The target was the C-terminal domain-containing protein of a TetR family transcriptional regulator from Bacillales, possibly represented here by a single domain. Its site was a largely helical surface, with hydrophobic and polar side chains interspersed and a loop at one edge. All structures and shifts in binding came from computation, not experiment.

Target sequence: SVADKNAQVIAMLESPGSVKQSVRQIFQESLNVLKDPERSKACYIINSAIEQIPRDPEVAEYFDKQTKQLETAFYKALVRAQSQGELKKGLHDLSAVARFLNQTRLSLTFQAKLTGDFDALQDLIDVSLSILD

Starting 64-residue minibinder: MNKQLVEYVKDQKDAAKSVLKLLRDDDDDDDDDDDDDIIEKLKAHARFIIKFNMIILFIFQQEN

Predicted complex (target, then binder):
């Protein structure tokens, strides 16, 4: 379910060790799910529900809450990485980077449905993580 | 329209614009042409995120 997937993402962001590796694993697992036709059905159904968000206030509130929880987890992980010297010194506006990384995660499902080009999505993971280099 | 959803889209768009500014500020001289290619691809992805959220905002506004 969506709640179980989001909890797994948050747990990976809270795990000790390299934040760059945790984010890579999060993106890679999402791509691996999308490549498997049986596992990807739930992801595509969830993304198709985006059109229902403005029509149902309870769905909209749930989406907003889940988004805030995920962005906070990304942000806290980035702050921890910065305090541990993992991030380059010039990287600032960690709130924007956190939102960008979560948006990248969400966009993988949309782009997979739109193009079906999993090699390009693999490249996108590598490209997106370079913001942390 | 749900104001939280409009603010969500605005915040995501603004975050992607901030990332673009970050990347353009780092787009000074660099010894490695491969890094230039990666930076351009990252800029392109950030622009896609902006467009993605503008489409979502348009959809949200049509439902009101």
């Amino acid at each position: 379910s969506v709640a179980d997937k989001n909890a797994q993402v948050i747990a990976m962001l809270e795990s000790p060790g390299s934040v760059k590796q945790s984010v890579r694993q999060i993106f890679q697992e999402s791509l691996n799910v999308l490549k498997d036709p049986e596992r990807s059905k739930a992801c595509y159904i969830i993304n198709s529900a985006i059109e229902q968000i403005p029509r149902d206030p309870e769905v909209a509130e749930y989406f907003d809450k889940q988004t805030k929880q995920l962005e906070t987890a990304f942000y806290k992980a980035l702050v921890r990485a910065q305090s541990q010297g993992e991030l380059k010194k010039g990287l600032h506006d960690l709130s924007a980077v956190a939102r960008f990384l979560n948006q990248t995660r969400l966009s993988l499902t949309f782009q997979a449905k739109l193009t079906g080009d999993f090699d390009a999505l693999q490249d996108l993971i590598d490209v997106s993580l370079s913001i942390l280099d | 329209m749900n104001k939280q959803l409009v603010e969500y889209v605005k915040d995501q768009k603004d975050a992607a614009k901030s990332v673009l500014k970050l990347l353009r500020d780092d787009d000074d001289d660099d010894d490695d042409d491969d890094d230039d290619d990666i930076i351009e691809k990252l800029k392109a992805h950030a622009r896609f995120i902006i467009k993605f959220n503008m489409i979502i905002l348009f959809i949200f506004q049509q439902e009101n």

Binder helix 1 ran past target Phe63, Arg99 and the loop around His92, while helix 2 lay against target Phe100, Phe110 and Val127. Each mutant was built from and compared with the current lead, initially the starting design. Throughout, changed residues belong to the binder and their contact partners to the target.

In p.Lys41Arg/p.Ile49Leu, both changes fell in helix 2, where Lys41 had rested on Val127 and Ile49 on Gln103. Predicted affinity was essentially unchanged, and the lead was retained. Arg41 added a salt bridge to Asp123 and Leu49 reached Phe100, but binder Ser18 lost its hydrogen bond to target Asp93. Gains and losses may have cancelled.

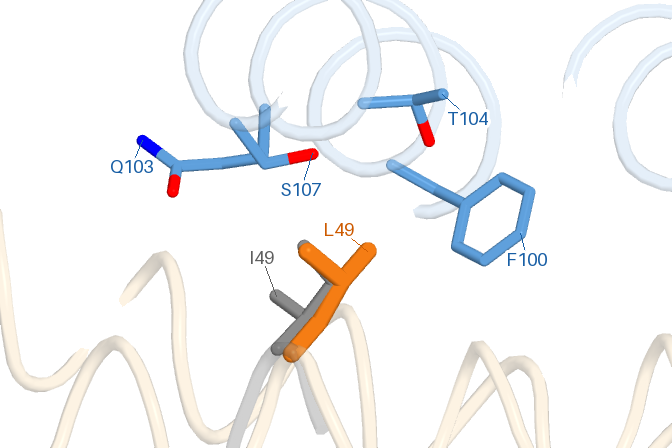
The p.Ile49Leu change near target Phe100 and Gln103, with the old side chain gray, the new one orange and target residues blue. Only one of the repeated predictions is pictured each time, with dashes for its possible hydrogen bonds; the discussion ignores those that don't recur across predictions.

The mutant p.Gln4Tyr/p.Gln12Asn altered helix 1, where Gln4 had lain against Asp64 and Gln12 had hydrogen-bonded to Glu71 and Gln103. It was far less likely to bind, by the model, and was dropped. No reliable binding mode emerged, so neither change could be singled out.

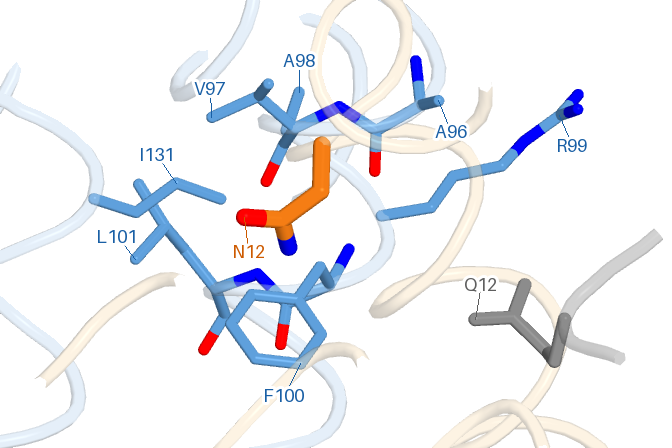
The p.Gln12Asn change, overlaid on the earlier design's pose, with target Ala96, Arg99 and Phe100.

The change p.Asn2Asp placed a negative charge in the N-terminal loop, where Asn2 had only grazed Ala60. It was computed to be neutral and was not kept. Asp2 had no persistent partner, consistent with a peripheral position.

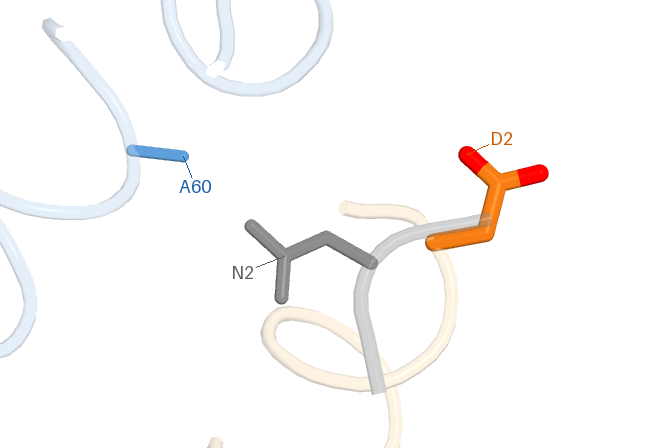
The p.Asn2Asp change beside target Ala60.

Both helices were altered in p.Leu5Val/p.Ala46Lys/p.Glu63Lys. Leu5 had packed against Ile53 and Ala60, Ala46 had brushed Phe100, and Glu63 had contacted Pro54 and paired with Arg55. The combination was predicted to impair binding severely and was discarded. The binder could not be placed with confidence. A shortened hydrophobic contact, a long charged chain beside Phe100 and repulsion from Arg55 were all plausible, unseparated causes.

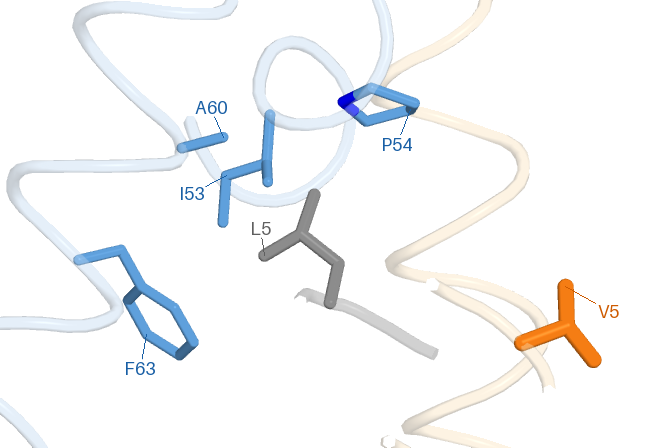
The p.Leu5Val change, overlaid on the earlier design's pose, with target Ile53, Pro54, Ala60 and Phe63.

In p.Leu22Gln/p.Glu63Gln, glutamine replaced a helix 1 leucine lying on His92 and the helix 2 glutamate paired with Arg55. Predicted affinity increased, and this mutant became the current lead. Gln22 hydrogen-bonded to the backbone of His92 and Asp93, and binder Val19 gained contact with target Ala96 and Val97. Gln63 stayed on Pro54 without the salt bridge. An amide can satisfy exposed loop backbone as leucine cannot, which may explain the gain, although the changes were not tested separately.

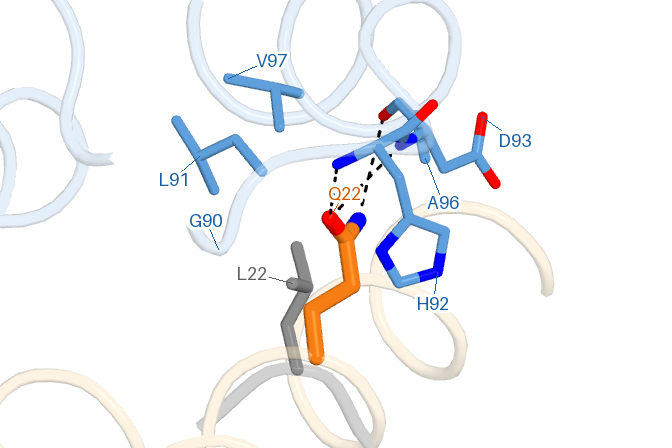
The p.Leu22Gln change with target Leu91, His92 and Asp93.

With p.Ala46Tyr, a large aromatic ring replaced the helix 2 methyl group that had lightly touched Phe100. The change was computed to be strongly unfavorable and was rejected. No dependable complex was obtained. Together with the earlier Lys46 mutant, this suggested little room at the position.

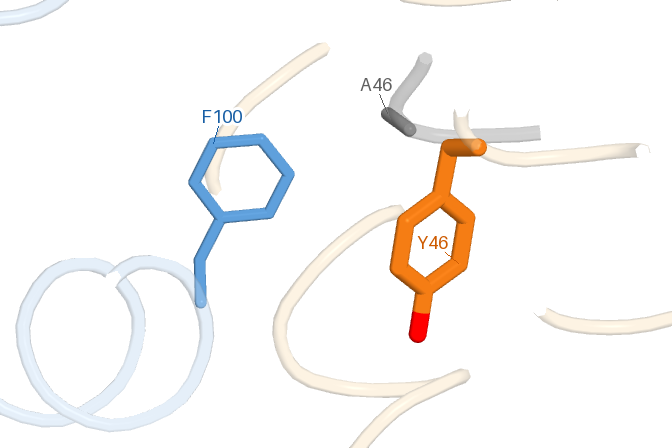
The p.Ala46Tyr change beside target Phe100.

The change p.Gln4Asn shortened a helix 1 side chain that, in the current lead, only skimmed Glu61 and Asp64. Predicted affinity held steady, and the lead stood. Asn4 made no lasting contact, implying that the glutamine had contributed little.

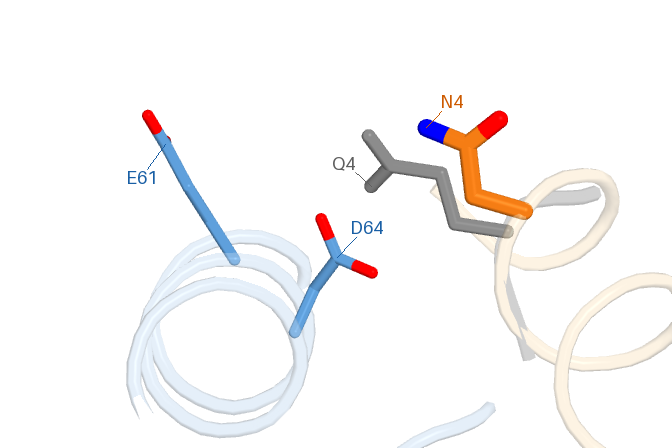
The p.Gln4Asn change with target Glu61 and Asp64.

Charge was reversed in helix 1 by p.Asp11Arg, at a residue that had lain against Arg99. This was predicted to improve binding and was carried forward. Arg11 formed a salt bridge with Asp64 while still packing on Arg99, and binder Gln63 gained a backbone hydrogen bond with target Arg55. Reaching the acidic partner apparently outweighed the nearby like charge.

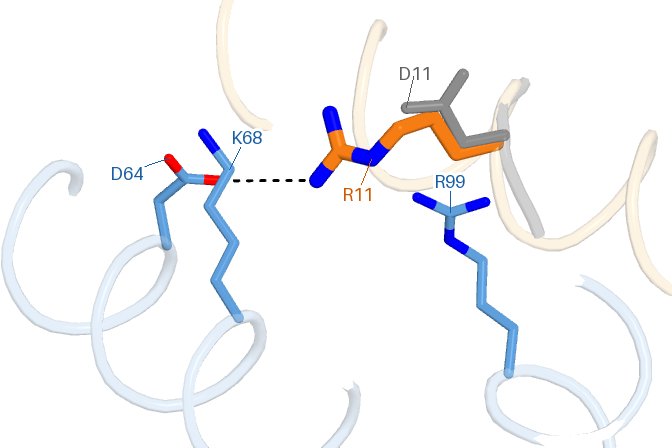
The p.Asp11Arg change with target Asp64, Lys68 and Arg99.

In p.Tyr8Ala/p.Phe48Tyr/p.Ile59Leu, helix 1 lost a tyrosine that had packed on Phe63 and Thr67 and hydrogen-bonded to Gln103. In helix 2, Phe48 had contacted Phe110 and Gln111, and Ile59 had touched Glu51. The mutant was much less likely to bind, by the model, and was set aside. Ala8 merely grazed Asp64, Tyr48 retained only Gln111, and Leu59 disengaged. Removal of the Tyr8 ring seemed the likeliest cause, but it was not isolated.

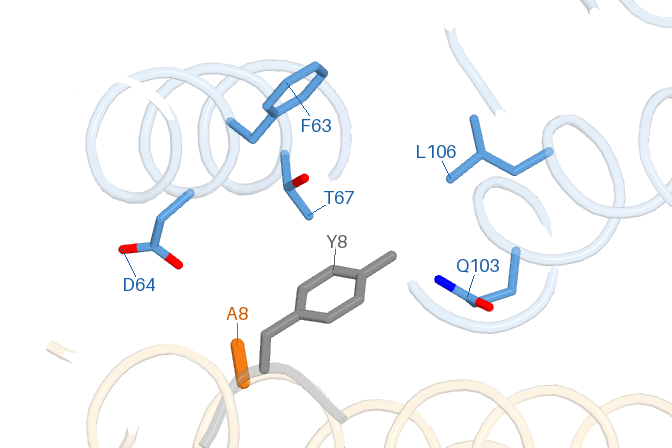
The p.Tyr8Ala change with target Phe63, Thr67 and Gln103.

The mutant p.Gln12Val/p.Gln22Lys/p.Leu42Ile replaced Gln12, which had bonded to Glu71 and touched Gln103; Gln22, which had bonded to the His92 backbone; and Leu42, which had nestled among Phe100, Val127 and Ile131. Predicted affinity decreased sharply, and the changes were abandoned. The placement was uncertain. Loss of either amide, or a poorer fit of branched isoleucine in the hydrophobic patch, could have contributed.

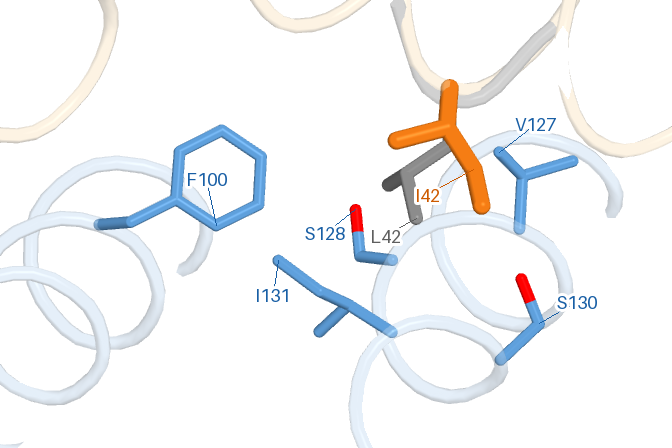
The p.Leu42Ile change with target Phe100, Val127 and Ile131.

In p.Gln12Asn/p.Asp26Ile/p.Met54Lys, the same Gln12 was shortened. Asp26, at the end of helix 1, had formed a salt bridge with Lys88, whereas Met54 in helix 2 had no regular partner. The set was computed to be favorable and became the current lead. Ile26 packed along Lys89, Gly90 and Leu91, and binder Gln22 also reached target Leu91. Asn12 kept Gln103 but lost the Glu71 bond, and Lys54 remained uninvolved. Nonpolar packing against the loop may have been worth more than an exposed salt bridge, though no single change could be credited.

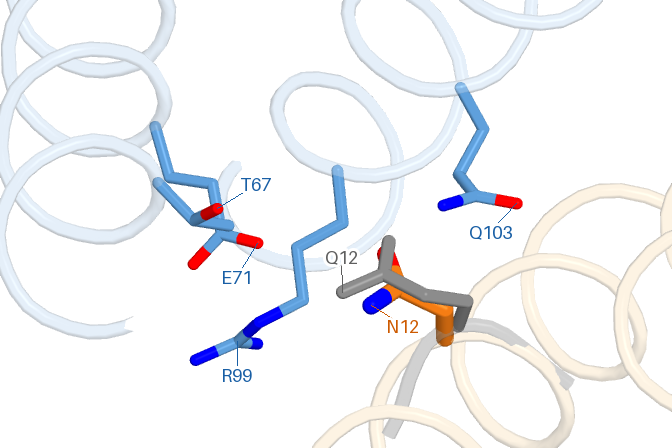
The p.Gln12Asn change with target Thr67, Glu71, Arg99 and Gln103.

Tested alone, p.Gln4Tyr enlarged a residue that had lightly touched Ala60, Glu61 and Asp64. The mutant was about as likely to bind, by the model, and was not adopted. Tyr4 packed against those same residues, so additional contact at this edge evidently brought little. Tyr4 and Asn12 now coexisted without penalty; the contacts did not explain their poor showing in the starting background.

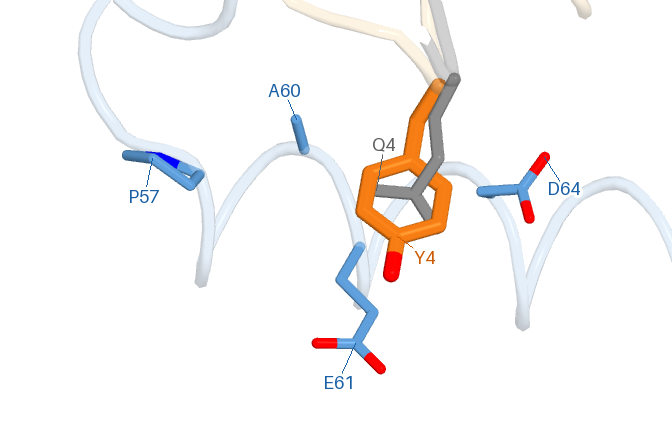
The p.Gln4Tyr change with target Ala60, Glu61 and Asp64.

The mutant p.Gln4Tyr/p.Ile49Leu/p.Phe52Leu combined that edge change with two in helix 2. Ile49 had contacted Phe100 and Gln103, and Phe52 had covered Gln103, Ser107 and Phe110. No appreciable effect on binding was predicted, and the lead remained. Tyr4 packed as before, Leu49 kept the isoleucine's partners, and Leu52 held only Phe110. Binder Tyr8 lost its hydrogen bond to target Gln103, while binder Asn12 gained one involving backbone. Both helix 2 positions appeared to tolerate an alternative hydrophobic shape.

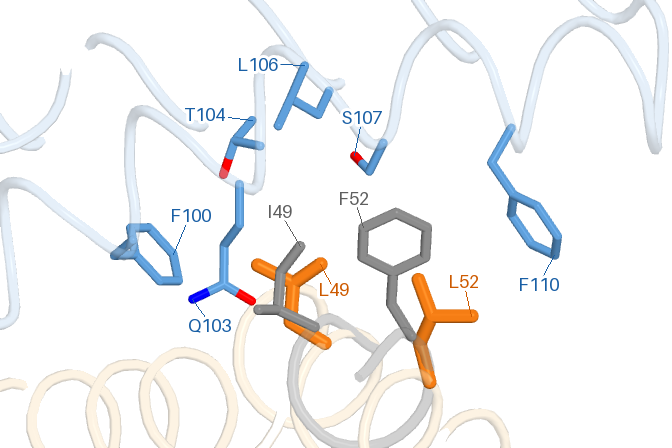
The p.Ile49Leu/p.Phe52Leu changes with target Phe100, Gln103, Ser107 and Phe110.

The change p.His45Asn removed a helix 2 ring that had packed on Phe100, Thr104 and Leu124 and hydrogen-bonded to Thr104. It was predicted to impair binding and was not retained. Asn45 preserved the hydrogen bond and the other partners but no longer packed on Thr104, suggesting that the ring's bulk mattered as well as its polarity.

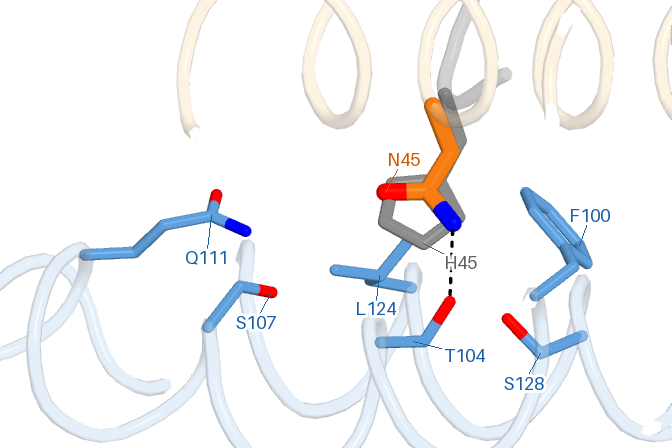
The p.His45Asn change with target Phe100, Thr104 and Leu124.

In p.Val19Ala, a helix 1 residue seated against Ala96, Val97 and Phe100 was trimmed. The change was computed to be highly unfavorable and was discarded. No well-defined complex resulted, probably because alanine left this hydrophobic patch underfilled.

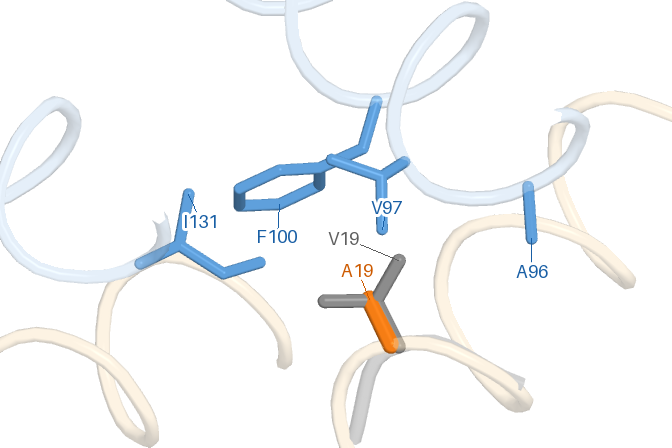
The p.Val19Ala change with target Ala96, Val97, Phe100 and Ile131.

The mutant p.Gln4Tyr/p.His45Asn replaced both the glutamine skimming Ala60, Glu61 and Asp64 and the histidine bonded to Thr104. Predicted affinity decreased, and the lead was kept. Each new residue made the contacts it had made alone, while binder Leu42 lost target Phe100. Given the single mutants, Asn45 was the probable cause, and Tyr4 did not compensate.

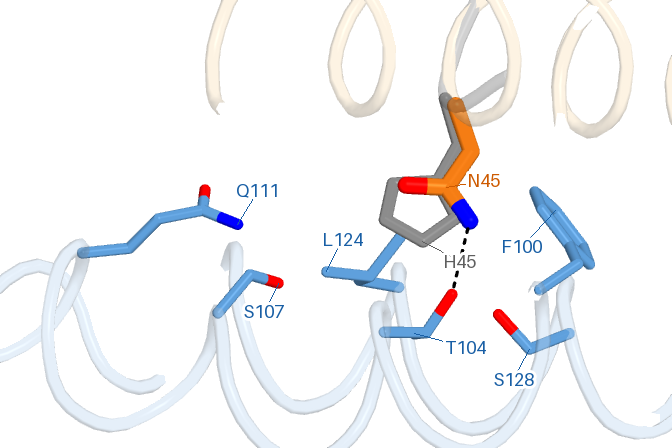
The p.His45Asn change in the double mutant, with target Phe100, Thr104 and Leu124.

The best design overall was p.Asp11Arg/p.Gln12Asn/p.Leu22Gln/p.Asp26Ile/p.Met54Lys/p.Glu63Gln. It was far more likely to bind than the starting design, by the model, and its interface was predicted with confidence.

Final sequence: MNKQLVEYVKRNKDAAKSVLKQLRDIDDDDDDDDDDDIIEKLKAHARFIIKFNKIILFIFQQQN

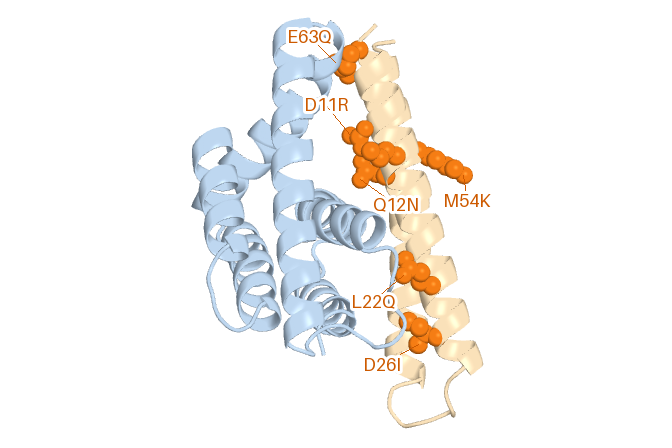
The final complex, with the target pale blue, the binder pale orange and side chains differing from the start as orange spheres.

Overall, the predictions favored a close hydrophobic fit around target Phe100, supplied by binder Val19, Leu42 and isoleucine or leucine at 49, with a small residue at 46 and histidine at 45 to both pack against and bond to target Thr104. They also favored arginine at binder position 11, reaching target Asp64 and, in the final design, Glu71. On evidence from combined changes only, they supported Tyr8 against target Phe63 and Gln103, an amide at 22 for the target loop backbone, and a nonpolar residue at 26 beside target Leu91. Binder positions 2 and 4 offered no predicted gain. The changes most clearly disfavored were shrinking binder Val19 or His45 and adding bulk at Ala46.